Student: The target is NADPH-dependent 7-cyano-7-deazaguanine reductase from Vesicomyosocius okutanii subsp. Calyptogena okutanii.

Target sequence: MSSQPNKNLKVFDNPNIERNFIIQINMPEFTCLCPKTGQPDFATLYLEYIADKVCIELKSLKMYIWSYRSKGEFHEAVTNKILDDLIQISNPRFMRLKAIFNVRGGIYTTIIAEYQQKNWTFKTKIDLQYQG

Starting antibody Fv, numbered sequentially along each chain: VH: QVQLVQSGAEVKKPGASVKVSCKASGYKFTKGALHWVRQAPGQGLEWIGYIKPEDGETYYNQKFKNRVTMTRDTSTSTAYMELSRLRSEDTAVYYCARVRTPESKGTGTLDIWGQGTTLTVSS VL: DIQMTQSPSSLSASVGDRVTITCKASQSLRYRPINFLNWYQQKPGKAPKLLIYAASLLASGVPSRFSGSGSGTDFTLTISPVQAEDFATYYCQQDYSDPVTFGAGTKLELK

The two are predicted to dock like this:
């Protein structure tokens, strides 16, 4: 895993750094490839975060997400990889990525991965049931 | 213009005390901890401790724990560091520096620094 | 306490050179995926200035000739190409845990 920012992801300064506010982003057209079969895997991604110093620029996020169309990834691996890449460029106070994958071999998979900034305490409850 | 402006140079004798001020402007003073760091002539940076301006909570480097007191006045957006029982090795430039996060614990990235206050302790 | 070892203690370079400064922590500074390592520049008579935070992210207004890399315990600051205004002392600092600790510094001098 690289310690350098993802080159395709951009950020901008948080204009309201003093306030904990929730950003919710629905990305319903996520596609990657099954690493075993090469067949497309489809998912809806729900991203939810509280920004710290910077916010994620949406055009670059869209392009970053599109880049997975040709990549073979296990569902659990890709969800956590995306989460790690977004944390790396933004270090949010809190971030949650929920990926709802379409059926694969008779099994439906939902992956929920979370991050909270080191030593950040939950003084504000965050609704974990965001569905877009 | 986020700024930290410190009080002027001090000359003290051994055994005395000094109180250095650090006035903040251009941001909400109660957000983010203020750190104090010193630098003896020709030496590196030495961390003294921090204060959280919101509630006054402090954390001191054990080296200084019995000699340092950090306070703040939220009405003037000013932090203070007092060092007592001064010795010649306390001769240094003393800096205040800010951590920028509204929900932070005391530690973090020191993004804005004051200009420094020179303390000379000599007989 | 987390010990920070910087090397070299000093080095000489010419304008246009590529220089590399290293910083080693006595324990991991990583909280996946973030590394809690900062780099500062200090010119004589001036306060330190933040260059790099989270090991690899440039602070606002810092030129792209500065870059940071590394993870866990081993970190590198690279300046390429060195400019006349880059002759200064560089410090690494961990903000992983209290107490905050700094490296001893690396002085970059004109050859």
């Amino acid at each position: 895993m690289s310690s350098q920012p993802n080159k395709n992801l951009k950020v901008f300064d948080n204009p309201n750094i003093e306030r904990n506010f929730i950003i919710q982003i629905n990305m319903p057209e996520f596609t990657c490839l099954c690493p075993k079969t090469g067949q497309p895997d489809f998912a809806t991604l729900y991203l939810e975060y509280i920004a710290d110093k910077v916010c994620i620029e949406l055009k670059s996020l869209k392009m970053y997400i599109w880049s997975y169309r040709s990549k073979g990834e296990f569902h659990e691996a890709v969800t956590n990889k995306i989460l790690d890449d977004l944390i790396q460029i933004s270090n949010p106070r809190f971030m949650r990525l929920k990926a709802i994958f379409n059926v694969r071999g008779g099994i439906y998979t939902t992956i929920i991965a979370e991050y909270q900034q080191k030593n950040w305490t939950f003084k504000t409850k965050i609704d974990l049931q965001y569905q877009g | 213009q986020v700024q930290l402006v410190q009080s002027g140079a001090e000359v003290k004798k051994p055994g005395a005390s000094v109180k250095v001020s650090c006035k903040a402007s251009g941001y909400k003073f109660t957000k983010g901890a203020l750190h104090w760091v010193r630098q003896a002539p020709g030496q590196g940076l030495e961390w003294i401790g921090y204060i959280k301006p919101e509630d006054g909570e402090t954390y001191y480097n054990q080296k200084f724990k019995n000699r340092v007191t950090m306070t703040r006045d939220t009405s003037t957006s000013t932090a203070y560091m007092e060092l007592s029982r001064l010795r010649s090795e306390d001769t240094a430039v003393y800096y205040c520096a800010r951590v920028r996060t509204p929900e932070s614990k005391g530690t973090g990235t020191l993004d804005i620094w004051g200009q420094g206050t020179t303390l000379t302790v000599s007989s | 306490d987390i010990q920070m070892t910087q090397s070299p203690s000093s080095l000489s370079a010419s304008v246009g050179d590529r220089v590399t400064i290293t910083c080693k922590a006595s324990q991991s500074l990583r909280y996946r995926p973030i590394n809690f390592l900062n780099w500062y520049q200090q010119k004589p008579g001036k306060a330190p200035k933040l260059l790099i935070y989270a090991a690899s992210l440039l602070a606002s207004g810092v030129p792209s000739r500065f870059s940071g890399s590394g993870s866990g315990t081993d970190f590198t600051l690279t300046i390429s190409p060195v400019q006349a205004e880059d002759f200064a002392t560089y410090y690494c600092q961990q903000d992983y845990s209290d107490p905050v600790t700094f490296g001893a510094g690396t002085k970059l001098e004109l050859k």

All structures and effects here are computed by comparing predicted interfaces, and none is measured. Does light-chain Y31D/S56K improve affinity?

Tutor: No, predicted affinity drops sharply. Light-chain Tyr31 lies against target Tyr115 and Lys118 and hydrogen-bonds to the Gln116 backbone, while light-chain Ser56 only grazes target Gln88. The mutant cannot be placed reliably on the target. Losing the aromatic ring is a plausible cause, but the paired edits leave that uncertain.

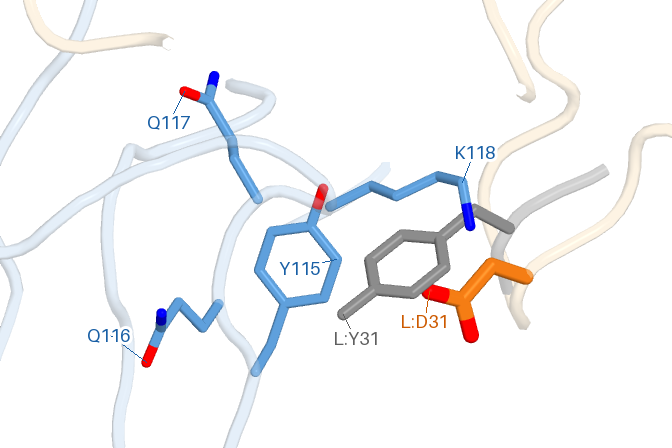
Light-chain Y31D near target Tyr115, Gln116, Gln117 and Lys118, with the old side chain gray, the new one orange and the target blue. Each close-up shows one of several predicted models, with close polar atoms joined by dashes; a bond that most other predictions lack is treated as absent in the text.

Student: Does the heavy-chain K105L/light-chain I34H mutant bind more tightly than the start?

Tutor: No, slightly less tightly in the prediction. Heavy-chain Lys105 contacts target Asn119, whereas leucine meets Asn91 and adds a backbone hydrogen bond. Light-chain Ile34 rests on target Ile87 and Asn91; histidine keeps Ile87, reaches Gln88 and hydrogen-bonds to Tyr115. The binder shifts, and light-chain Arg32 loses its packing against target Asp84. The new bonds apparently fail to repay that rearrangement.

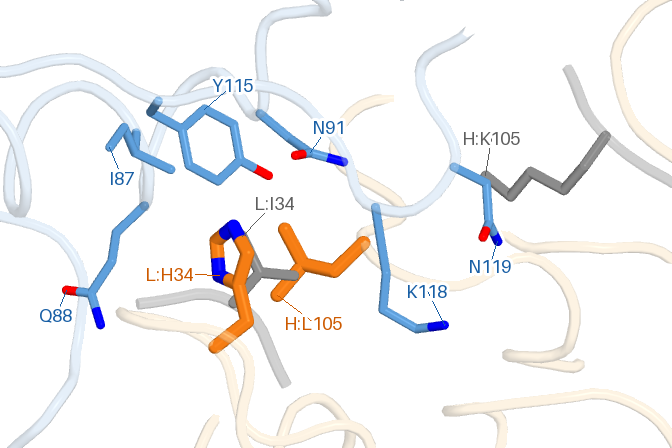
Light-chain I34H and heavy-chain K105L, with target Ile87, Gln88, Asn91, Tyr115 and Asn119.

Student: Would light-chain S56F cost the binder any grip?

Tutor: No, its modelled grip stays about the same. Where serine in CDR-L2 brushes target Gln88, phenylalanine covers Gln4, Pro5 and Gln88. Light-chain Arg32 again loses packing against target Asp84, which may offset the added surface.

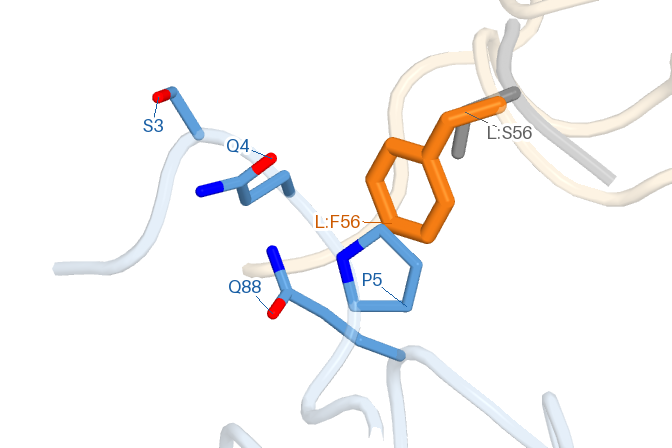
Light-chain S56F, with target Ser3, Gln4, Pro5 and Gln88.

Student: Does heavy-chain T101N improve affinity?

Tutor: No, predicted affinity is steady. This CDR-H3 threonine skims target Asp52, and asparagine is similarly marginal beside Asp52 and Gln117. The binder repositions, pairing heavy-chain Glu54 with target Lys123 but also bringing heavy-chain Lys31 near that positive charge. Attraction and repulsion may cancel.

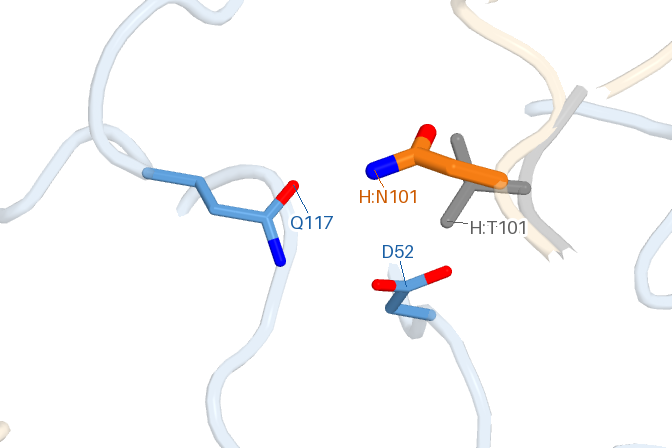
Heavy-chain T101N, with target Asp52 and Gln117.

Student: Does light-chain I34Y bind more tightly than the current lead, still the starting design?

Tutor: No, it is predicted to bind far less tightly. Isoleucine fits against target Ile87 and Asn91, but tyrosine yields no dependable bound arrangement. This spot probably suits a compact hydrophobic side chain better than a large ring, which would also fit the milder loss in the mutant carrying histidine here.

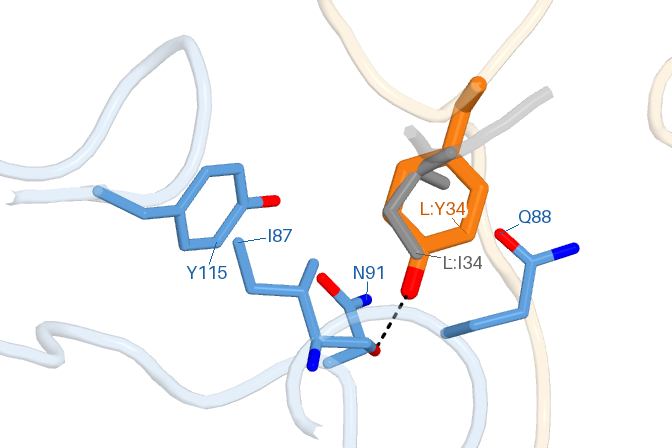
Light-chain I34Y, with target Ile87, Gln88, Asn91 and Tyr115.

Student: If light-chain F36Y/A59Q were made, would it lose grip?

Tutor: No, its grip is expected to tighten, and it becomes the current lead. Light-chain Phe36 in CDR-L1 leans on target Lys118; tyrosine preserves that contact, and its hydroxyl allows a hydrogen bond to the lysine's backbone. In CDR-L2, Ala59 has no consistent partner, while the longer glutamine hydrogen-bonds to target Lys53.

The binder also shifts: heavy-chain Thr101 meets target Asp52 and Arg93, and heavy-chain Glu103 pairs backbones with target Thr121, though light-chain Pro33 leaves target Gln88. Neither edit can take the credit alone.

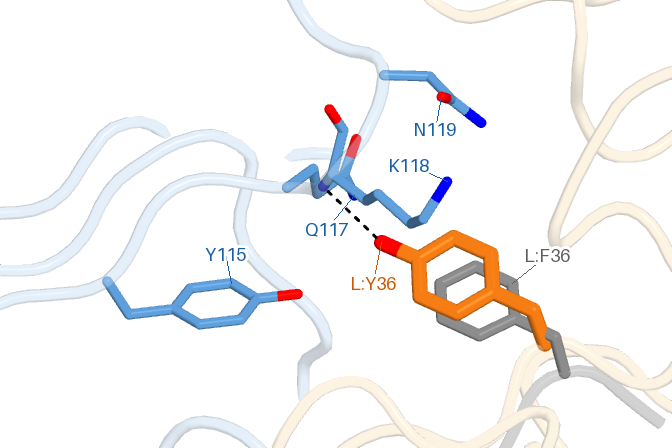
Light-chain F36Y, with target Tyr115, Gln117, Lys118 and Asn119.

Student: Does adding light-chain L57I raise affinity?

Tutor: No, computed affinity holds level. Leucine in CDR-L2 touches target Ile89, and the similarly hydrophobic isoleucine touches both Ile89 and Ser90. New contacts appear at target Ser2, but light-chain Gln59 loses its bond to target Lys53. Leucine stays.

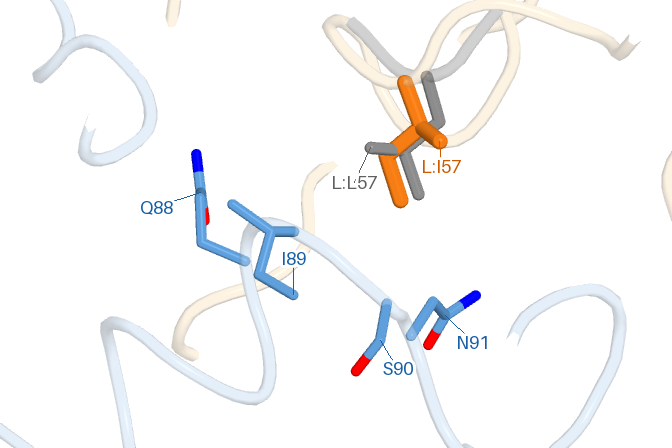
Light-chain L57I, with target Gln88, Ile89, Ser90 and Asn91.

Student: Does heavy-chain T101D bind more tightly than the current lead?

Tutor: No, about as tightly, by prediction. Threonine now hydrogen-bonds to target Asp52 and lies against Arg93. Aspartate makes no lasting contact, perhaps repelled by Asp52, while heavy-chain Glu103, Lys105 and Thr109 find new hydrogen bonds. With asparagine also tolerated earlier, this position seems to contribute little. The lead is unchanged.

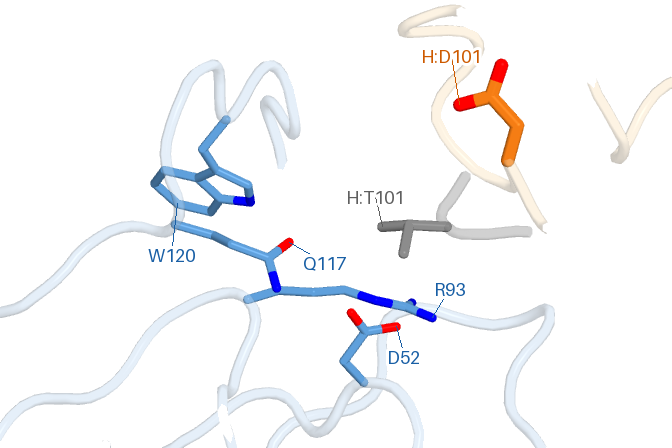
Heavy-chain T101D, with target Asp52, Arg93, Gln117 and Trp120.

Student: Would light-chain Y96E loosen the grip?

Tutor: Yes, the predicted grip loosens. Tyr96 in CDR-L3 presses against target Lys118 and makes a backbone hydrogen bond to it. Glutamate keeps both and adds a salt bridge, so the local contacts don't explain the loss. Possibly an exposed charge pair is worth less than a ring covering lysine's hydrocarbon stem. Elsewhere, light-chain Pro33 and Gln59 lose contacts with target Tyr115 and Lys53, respectively.

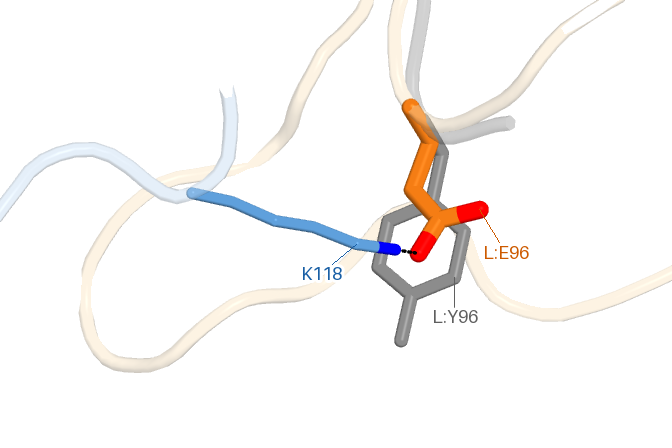
Light-chain Y96E, with target Lys118.

Student: Does heavy-chain R100H/light-chain R32Y improve affinity?

Tutor: No, modelled affinity is steady, so neither edit is kept. Heavy-chain Arg100 contacts target Ile17 and forms a salt bridge with Glu18; histidine instead sits against Glu18 and hydrogen-bonds to it. Likewise, tyrosine replaces light-chain Arg32's salt bridge to target Asp84 with a hydrogen bond. In this combination, neutral polar partners seem adequate for both acids.

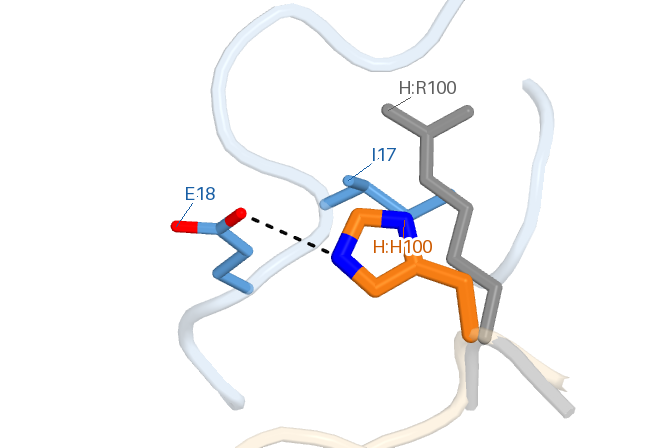
Heavy-chain R100H, with target Ile17 and Glu18.

Student: Is heavy-chain S104G a tighter binder than the current lead?

Tutor: No, it is predicted to be about as tight. Serine in CDR-H3 only brushes target Asn119, Trp120 and Thr121, so glycine, with no regular contact, probably gives up little. Its loop neighbours settle against target Trp120 while heavy-chain Thr101 releases target Asp52 and Arg93. Serine stays.

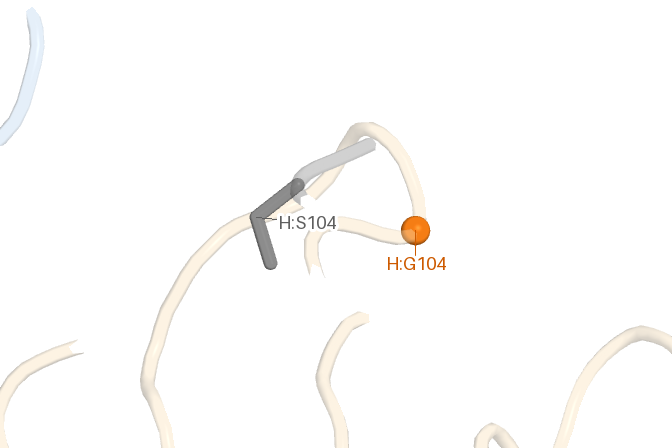
Heavy-chain S104G, with the old binder laid onto the new pose and no target residue near enough to draw.

Student: Would the heavy-chain E103V mutant lose grip?

Tutor: Yes, its grip is expected to loosen. Glutamate hydrogen-bonds to target Asn20 and has backbone-mediated bonds to Thr121. Valine trades these for packing against target Trp120, and the loop loses contacts with Arg93. Heavy-chain Arg100 also approaches the like charge of target Lys53. The polar side chain may help hold CDR-H3 in a favorable position.

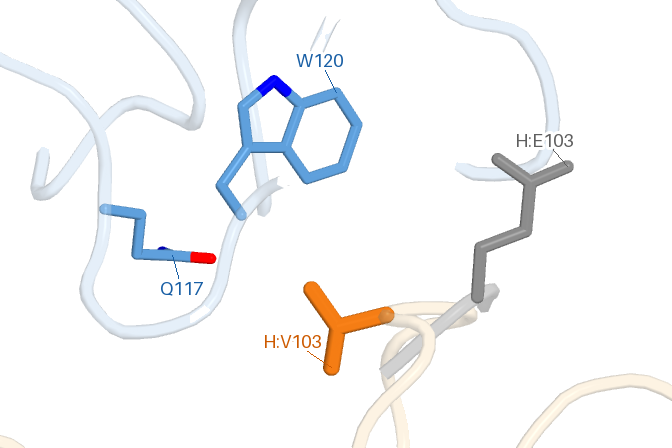
Heavy-chain E103V, with target Gln117 and Trp120 and the old binder laid onto the new pose.

Student: Does heavy-chain K28T improve affinity?

Tutor: Yes, predicted affinity improves slightly, and the edit joins the current lead. Lys28 in CDR-H1 has no stable partner, whereas threonine hydrogen-bonds to target Glu18 through both backbone and side chain. A short hydroxyl-bearing residue holds these donors close together, which may suit a carboxylate better than a long, mobile lysine does.

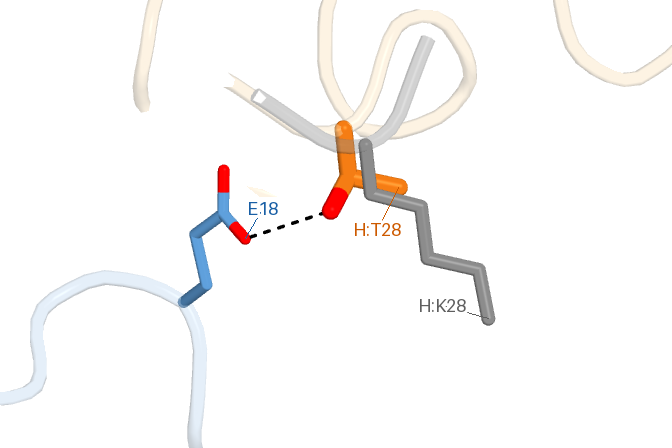
Heavy-chain K28T, with target Glu18.

Student: Does heavy-chain R100V bind more tightly than that lead?

Tutor: Yes, slightly more tightly in the prediction, so it is kept. In this lead, arginine rests on target Ile17 without its earlier salt bridge, and valine retains that hydrophobic contact. Heavy-chain Asp111 gains a salt bridge to target Lys53, and heavy-chain Lys31 meets target Glu18. Removing a positive charge may ease the approach to Lys53, though histidine brought no gain in the earlier paired mutant, so shape or context probably matters too.

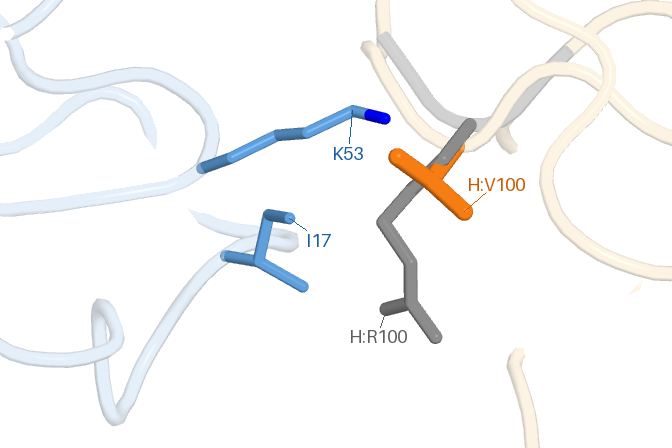
Heavy-chain R100V, with target Ile17 and Lys53.

Student: Which design ranks highest overall?

Tutor: The one combining light-chain F36Y/A59Q with heavy-chain K28T/R100V. It is predicted to bind far better than the start, with a confidently modelled interface.

Its sequence: VH: QVQLVQSGAEVKKPGASVKVSCKASGYTFTKGALHWVRQAPGQGLEWIGYIKPEDGETYYNQKFKNRVTMTRDTSTSTAYMELSRLRSEDTAVYYCARVVTPESKGTGTLDIWGQGTTLTVSS VL: DIQMTQSPSSLSASVGDRVTITCKASQSLRYRPINYLNWYQQKPGKAPKLLIYAASLLQSGVPSRFSGSGSGTDFTLTISPVQAEDFATYYCQQDYSDPVTFGAGTKLELK

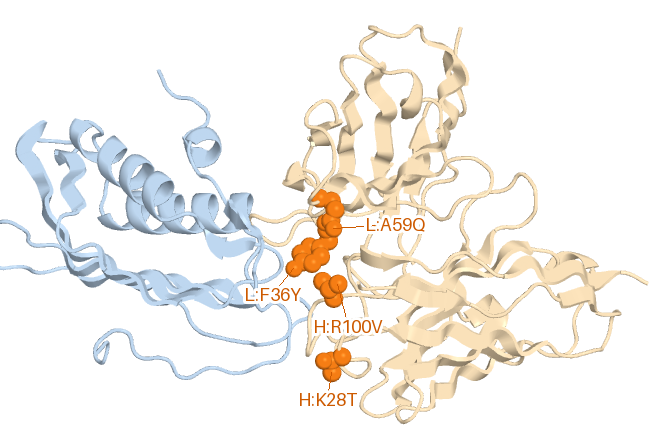
The whole final complex, with the target pale blue, the binder pale orange and side chains that differ from the start as orange spheres.

Student: What does this target want from a binder?

Tutor: The predictions favor aromatic rings around target Lys118, supplied by light-chain Tyr31, Tyr36 and Tyr96, and a compact hydrophobic residue at light-chain 34 against target Ile87. They favor polar partners for target Lys53, namely light-chain Gln59 and heavy-chain Asp111, although the benefits of light-chain Gln59 and Tyr36 are seen only together.

On the heavy chain, they favor Glu103 bonding to target Asn20 and, more modestly, Thr28 at target Glu18 and Val100 on target Ile17. Light-chain 57 and heavy-chain 101 and 104 tolerate the edits tried without gain, as light-chain 56 does phenylalanine.

They disfavor tyrosine at light-chain 34, valine at heavy-chain 103, and an acid replacing the ring at light-chain 96 or, less certainly, 31, even with a target lysine close by.